Engineer: The target is a HEPN domain protein from Oscillospiraceae.

Target sequence: MGSQSLSREWLDFAHMDLSSAEFLLGMHPLPVEIICYHCEQAAEKFLKAVLIYYGVEAPKTHDLVLLCKLCVQLDQSWEQMIDACVELSPYGVQVRYPSDMELNESDVSSALRACRKIGEFVQQQLDFGQSNAPEEFSGPNLSM

Starting minibinder: MTEKEKEEIKEAAFDSLMDPLKRSYEYAKRKNPELSPEELLKKAMAIEPVMIPLFLAFMERINQ

Modelled complex:
């Protein structure tokens, strides 16, 4: 009830980070580390929006894989997103870099792809305010 | 939303603005260790030109 409204605000929040990452693609020199950081932040907020949508209090954590596993406990289909969360997890750094070298353009592309994948899945799962075509949903969402 | 929930999301919004700025400052410092803090802040703010407008628009919407 109120959790859907709050979930939508967190979703908008996630899109703020994704929009920032996409804007930064036009900057020179390309701020690779910052773009990847925004992708990880967007993913965290996407997953928190999912938890809140189902009425679960989102923990105060930056552990993206943990957040994803909590989503799996609510809906097993979230297992599909674990690899994307693992890929993004290093960019949310409160800890040292997992690698010694600067990230590059290919890392940006991979981070954006993983982040967009999670965002698209969230949109499919949470189905906020699409057009009013609920007739195909007149029954429960059954695989019949 | 409850007033508690509104306050929580406002705090998260503020952190969402400040965290990238702090991180961009640290990035600028690694790339330009000789620059003064003032110059480093200017570079960090140039990296994050969209977060402030987005944050302000979000806060305006939440307060309505």
């Amino acid at each position: 009830m109120g959790s859907q409204s709050l979930s939508r605000e967190w979703l908008d929040f996630a899109h703020m980070d994704l929009s920032s990452a996409e804007f930064l693609l036009g900057m020179h020199p390309l701020p690779v580390e910052i773009i990847c950081y925004h992708c990880e932040q967007a993913a965290e907020k996407f997953l928190k929006a999912v938890l809140i949508y189902y009425g679960v209090e989102a923990p105060k954590t930056h552990d993206l894989v943990l957040l994803c596993k909590l989503c799996v406990q609510l809906d097993q289909s979230w297992e599909q997103m674990i690899d994307a969360c693992v890929e993004l997890s290093p960019y949310g750094v409160q800890v040292r870099y997992p690698s010694d070298m600067e990230l590059n353009e290919s890392d940006v592309s991979s981070a954006l792809r993983a982040c967009r994948k999670i965002g698209e899945f969230v949109q499919q799962q949470l189905d906020f305010g699409q057009s009013n075509a609920p007739e195909e949903f007149s029954g429960p969402n059954l695989s019949m | 939303m409850t007033e508690k929930e509104k306050e929580e999301i406002k705090e998260a919004a503020f952190d969402s603005l400040m965290d990238p700025l702090k991180r961009s400052y640290e990035y600028a410092k690694r790339k330009n260790p000789e620059l003064s803090p003032e110059e480093l802040l200017k570079k960090a703010m140039a990296i994050e030109p969209v977060m402030i407008p987005l944050f302000l628009a979000f806060m305006e919407r939440i307060n309505q």

All structures, and every verdict on whether binding rises, falls or holds, are computed rather than measured.

What does P20→S + E60→V do to the binder?

Analyst: It is expected to enhance affinity greatly, and this mutant becomes the working design. In helix 1, P20 rests against the target's Y37 and H38, whereas S20 makes a backbone hydrogen bond to Y37. Position 60 has no steady target contact either way. Removing proline may relax the helix, though neither mutation is tested alone.

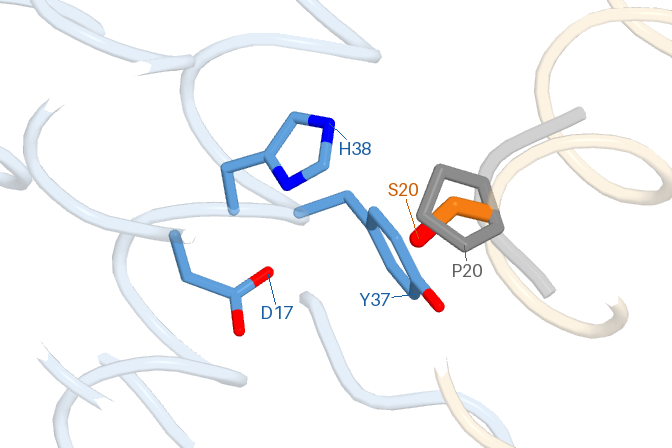
P20→S beside target D17, Y37 and H38, with the old side chain gray, the new one orange and target residues blue. Here and below, any dashes link polar atoms that lie close in one sampled model; the description keeps to bonds found in a majority of the models.

Engineer: What about E5→H?

Analyst: That is predicted to diminish binding sharply, so the working design stands. Histidine still touches the target's L6 but lacks glutamate's hydrogen bond to target S3, which may help anchor the start of helix 1.

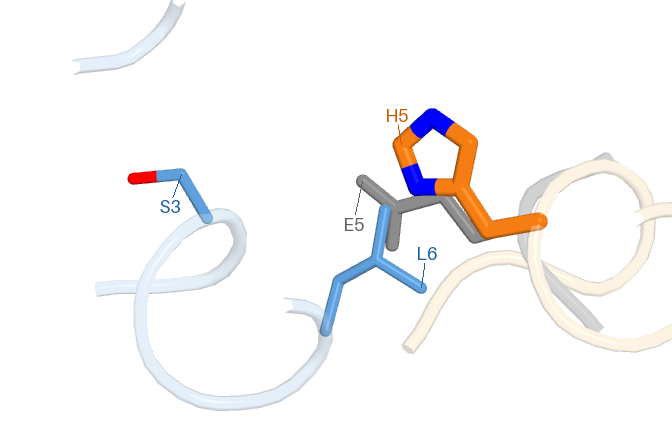
E5→H beside target S3 and L6.

Engineer: And A13→R + K22→N, both in helix 1?

Analyst: This mutant is expected to be a stronger binder, and both mutations carry forward. Arginine lies against the target's F13 as alanine does, and position 22 has no lasting contact before or after. The binder's R23 gains a hydrogen bond to the backbone of target V93, so the benefit may be indirect.

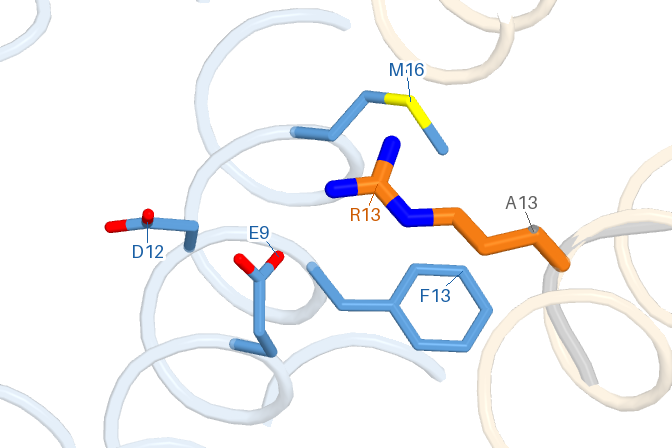
A13→R with target E9, D12, F13 and M16.

Engineer: How does M1→S + I62→Y fare?

Analyst: It is expected to reduce affinity substantially and is dropped. The binder's N-terminal methionine nestles against target S5, L6 and E9, contacts that the small serine loses. The bond from binder E5 to target S3 also goes. In helix 2, I62 only grazes target E9 and tyrosine finds no steady partner, so I suspect the methionine matters more.

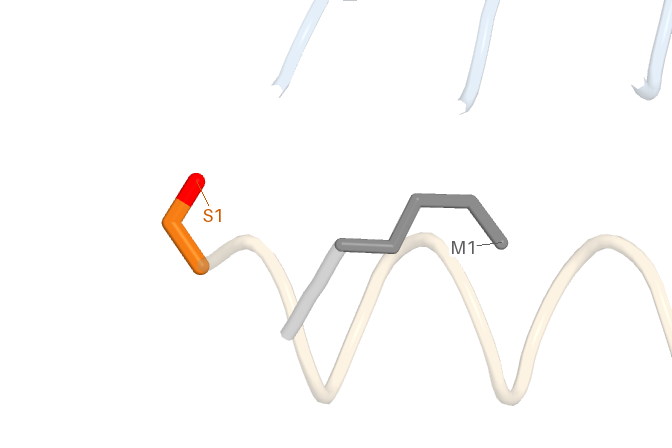
M1→S, with the old binder laid onto the new pose.

Engineer: What happens with I9→Y?

Analyst: The mutant is expected to be a much weaker binder. On helix 1, isoleucine fits against the target's E9, W10 and F13. Tyrosine trades F13 for L6 and bonds to the E9 backbone, but binder M1 loses target S5 and E9, and binder E5 loses S3. The larger ring may dislodge the binder's N-terminal end.

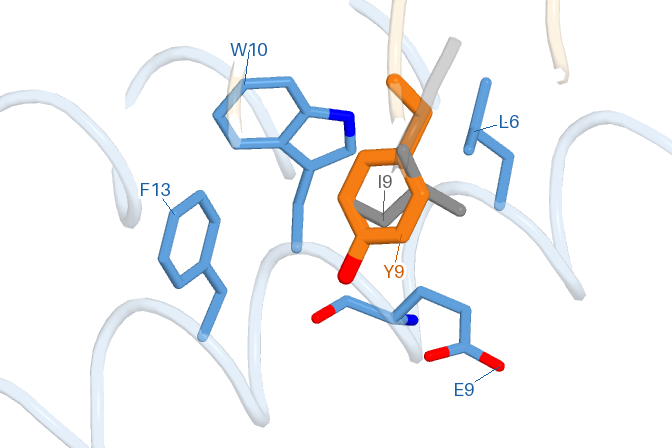
I9→Y among target L6, E9, W10 and F13.

Engineer: And R13→M + R30→M?

Analyst: Together they are predicted to diminish binding, so both arginines stay. M13 keeps the target's F13 and adds its M16. Further along helix 1, M30 touches target Y97 and P98 but cannot reproduce arginine's salt bridge with target E33, a plausible source of the loss.

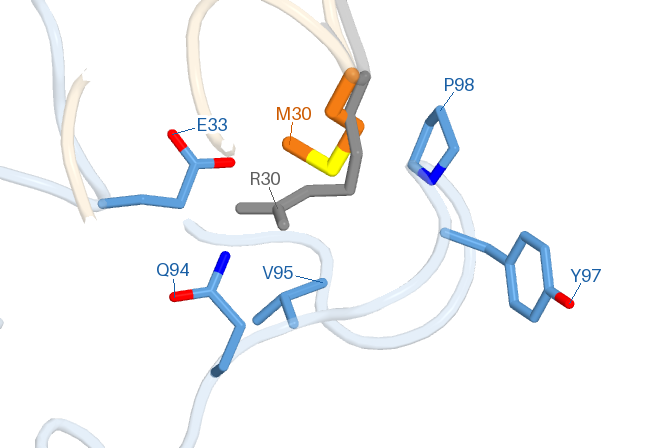
R30→M near target E33, Q94, V95, Y97 and P98.

Engineer: What does S16→W + E26→Y give?

Analyst: The pair is expected to reduce affinity. In the middle of helix 1, tryptophan keeps the target's F13, reaches its M16, and swaps serine's hydrogen bond to target K45 for one to D17. Position 26 goes from brushing target Q94 to leaning on R96. Binder V50 loses target F23, however, so the added bulk may shift helix 2.

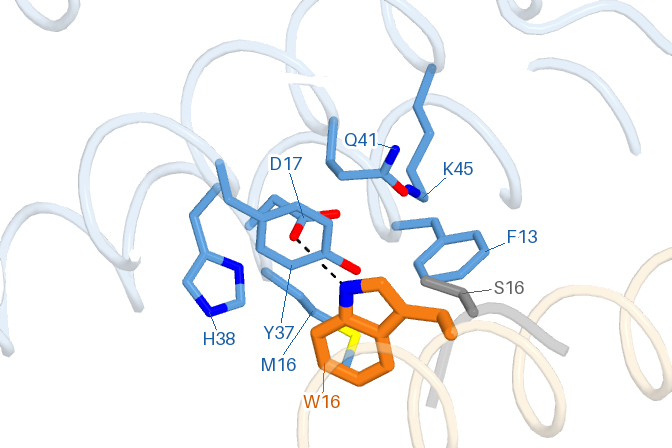
S16→W with target F13, M16, D17, Y37, H38, Q41 and K45.

Engineer: How about R23→I + E48→S?

Analyst: That is predicted to diminish binding severely. R23 donates hydrogen bonds to the target's backbone at G92 and V93. Isoleucine touches target Y37 and V93, but its side chain cannot form such bonds. In helix 2, serine loses glutamate's hydrogen bond to target H38. Either mutation could be responsible.

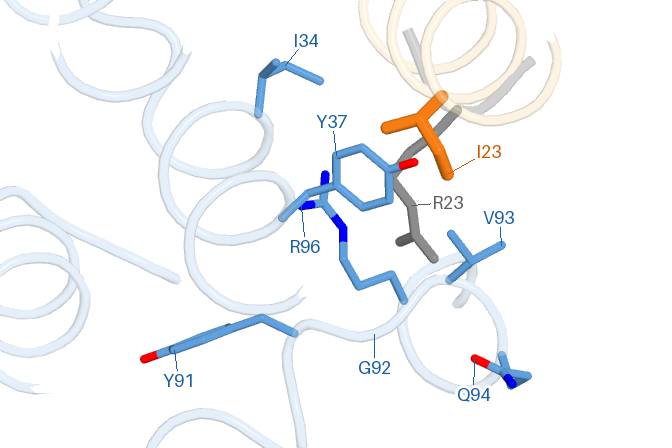
R23→I near target I34, Y37, G92 and V93.

Engineer: And S20→K + E26→D?

Analyst: This is expected to be a far weaker binder, and no reliable bound arrangement emerges. In the working design, S20 skims the target's Y37 and H38, and E26 skims its Q94. Lysine may be too long for that space, but there are no dependable new contacts to confirm it.

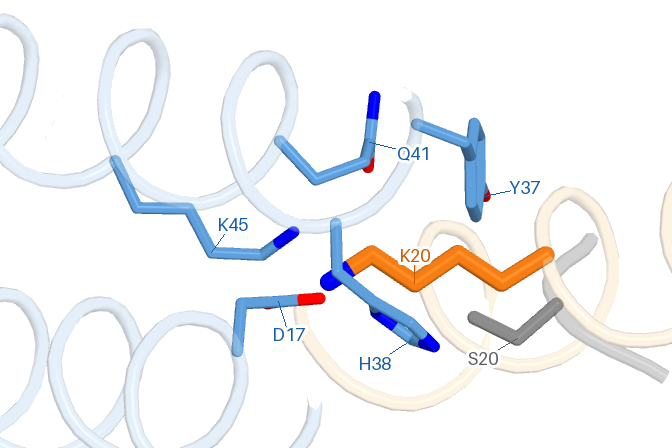
S20→K laid onto the earlier design's pose, with target D17, Y37, H38, Q41 and K45.

Engineer: What comes of E5→I + D19→L?

Analyst: They are expected to reduce affinity markedly. Isoleucine gives up both target S3 and L6, and leucine loses aspartate's faint contact with target Y37 and H62. Binder R23 also loses its bond to target V93. Neither new hydrophobic side chain finds a steady partner to compensate.

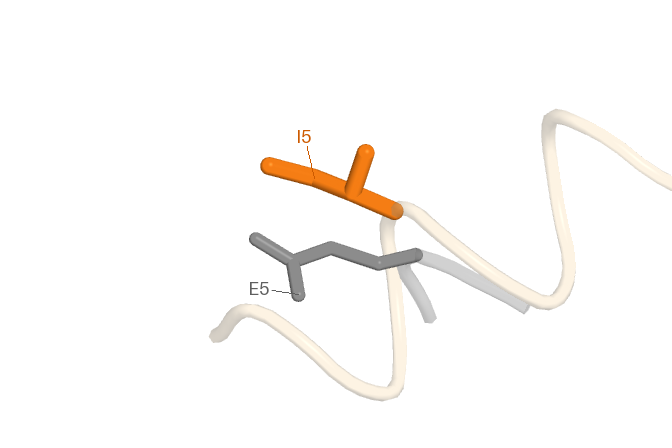
E5→I, with the old binder laid onto the new pose.

Engineer: What about P49→Q?

Analyst: It is predicted to boost binding and joins the working design. Both residues sit against the target's F23. Elsewhere, binder R13 gains a salt bridge with target E9 and contact with M16, while binder R23 reaches target I34. Replacing proline in helix 2 may let the whole binder settle more closely.

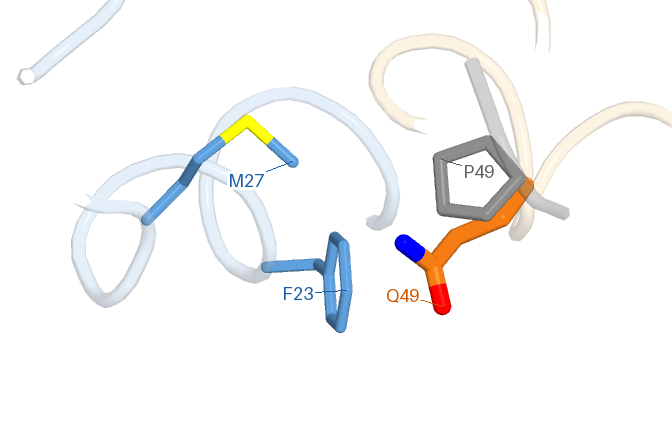
P49→Q beside target F23 and M27.

Engineer: And R23→Q + E48→N?

Analyst: Predicted binding is about unchanged, so the working design stays. Q23 touches target Y37 and V95 without arginine's backbone bonds, and N48 loses the bond to target H38. Binder S20 now bonds to H38, which may compensate. The original hydrogen bonds thus appear dispensable with some replacements.

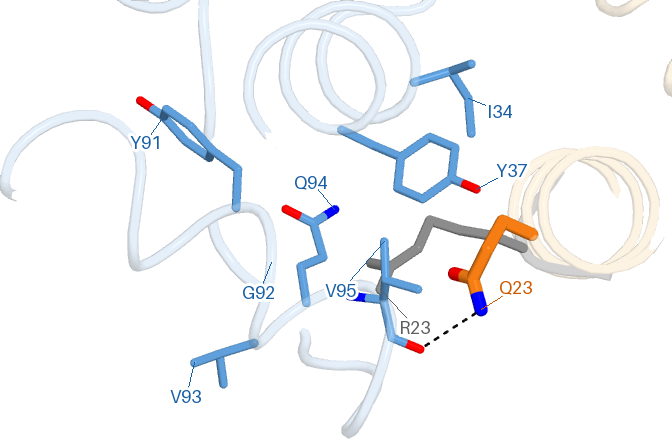
R23→Q near target I34, Y37, G92, V93 and V95.

Engineer: How does M1→D + E5→L do?

Analyst: It is expected to be a much weaker binder. Aspartate abandons methionine's contacts with target S5, L6 and E9, while leucine keeps L6 but cannot bond to target S3. Binder V50 also loses target S20 and F23, suggesting that disturbing this end affects distant contacts.

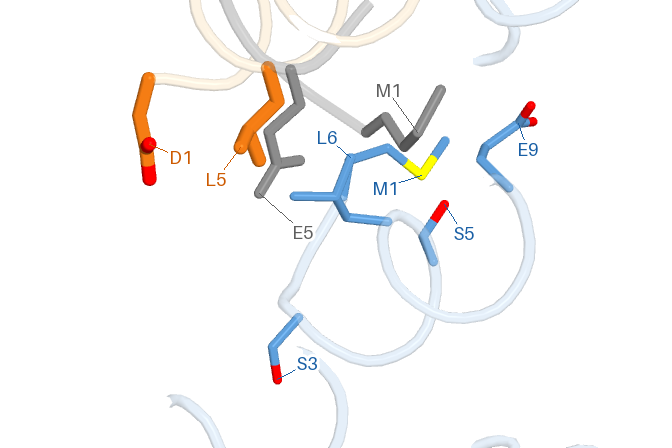
M1→D + E5→L with target M1, S3, S5, L6 and E9.

Engineer: What about E5→Y + F58→Y?

Analyst: These are predicted to diminish binding. Y5 retains target L6 without the S3 bond, and binder M1 comes away from target S5, L6 and E9. In helix 2, either ring at position 58 only grazes target E9, making position 5 the likelier cause.

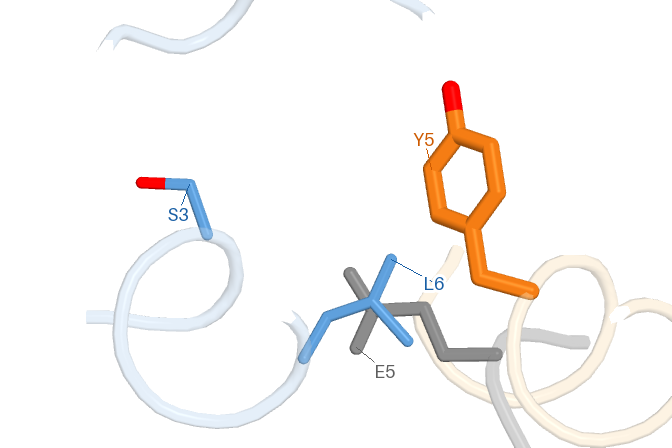
E5→Y beside target S3 and L6.

Engineer: And Y27→H?

Analyst: Affinity is expected to stay about level, and the mutation is not adopted. At this helix 1 position, histidine keeps the target's P31 and I34 but loses E33. The salt bridges from binder R30 to target E33 and binder R13 to target E9 also vanish. Neither seems essential, which weakens the salt bridge explanation for the mutant containing R30→M.

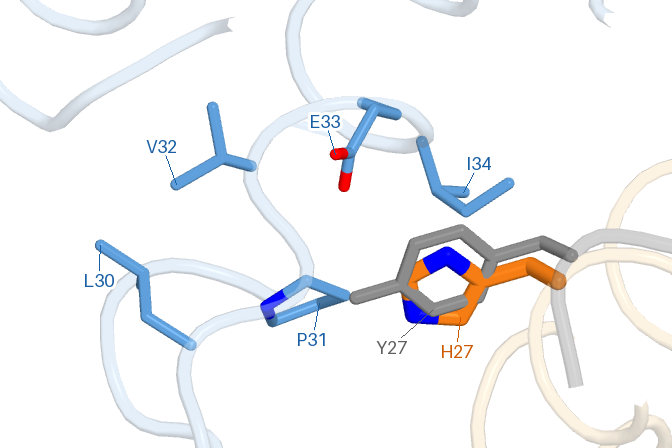
Y27→H with target L30, P31, V32, E33 and I34.

Engineer: What does A12→K do?

Analyst: It is predicted to leave binding much the same, so alanine stays. Lysine keeps the target's W10 and loses F13, while binder R13 and R30 pick up target D12 and P98, respectively. This spot on helix 1 apparently has room for a longer side chain.

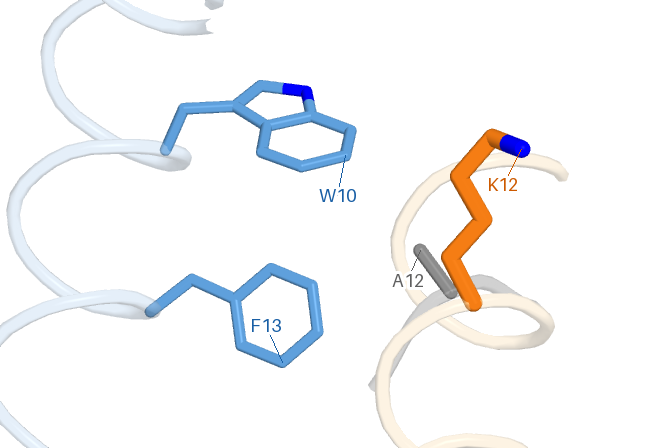
A12→K beside target W10 and F13.

Engineer: And E48→I?

Analyst: That is expected to reduce affinity greatly. Isoleucine loses the bond to target H38, and binder S16 loses its bond to target K45. Binder S20 bonds to H38 instead. All of this also happens in the tolerated mutant containing E48→N, so these contacts do not explain the difference. A branched, nonpolar side chain may simply suit this site poorly.

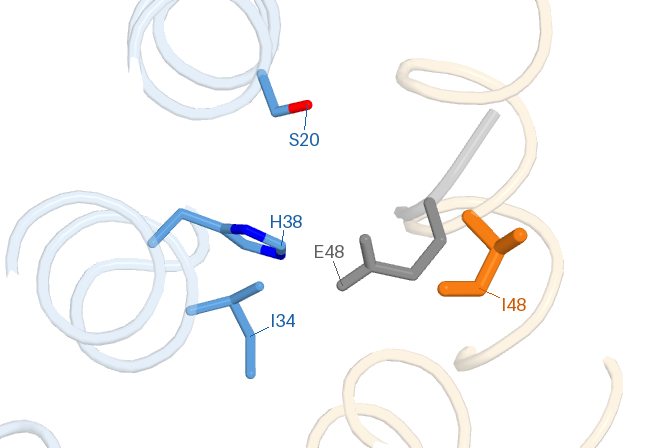
E48→I near target S20, I34 and H38.

Engineer: Which design comes out best overall?

Analyst: The one carrying A13→R + P20→S + K22→N + P49→Q + E60→V, which is expected to be a far stronger binder than the start and has a confidently predicted interface.

Final sequence: MTEKEKEEIKEARFDSLMDSLNRSYEYAKRKNPELSPEELLKKAMAIEQVMIPLFLAFMVRINQ

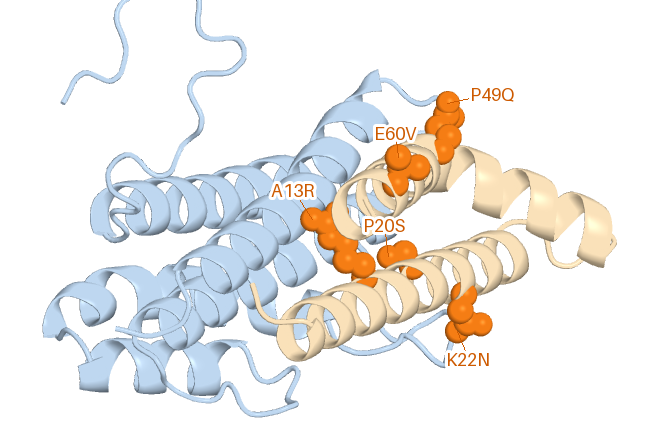
The final complex, with the target pale blue, the binder pale orange and side chains that differ from the start as orange spheres.

Engineer: What does this target want from a binder?

Analyst: The predictions favor methionine at position 1 and glutamate at 5 against the target's N-terminal region, with isoleucine at 9 on target W10 and F13. Along helix 1, the favored design has R13 spanning target E9, F13 and M16, small serines at 16 and 20, and R23 bonding to the target's loop backbone. Y27, where histidine also serves, and R30 meet the region around target E33.

On helix 2, nonpolar I47, V50, M51 and L54 cover the surface around target M16, S20, F23 and I34, though none is varied. Glutamine is favored over proline at 49, and glutamate at 48 faces target H38. Asparagine there is tolerated alongside glutamine at 23.

The predictions argue against tyrosine at 9, isoleucine at 48 and replacing E5. On the less certain evidence of paired mutations, they also discourage short polar residues at 1, large ones at 16 or 20, and nonpolar replacements for the arginines at 13, 23 and 30.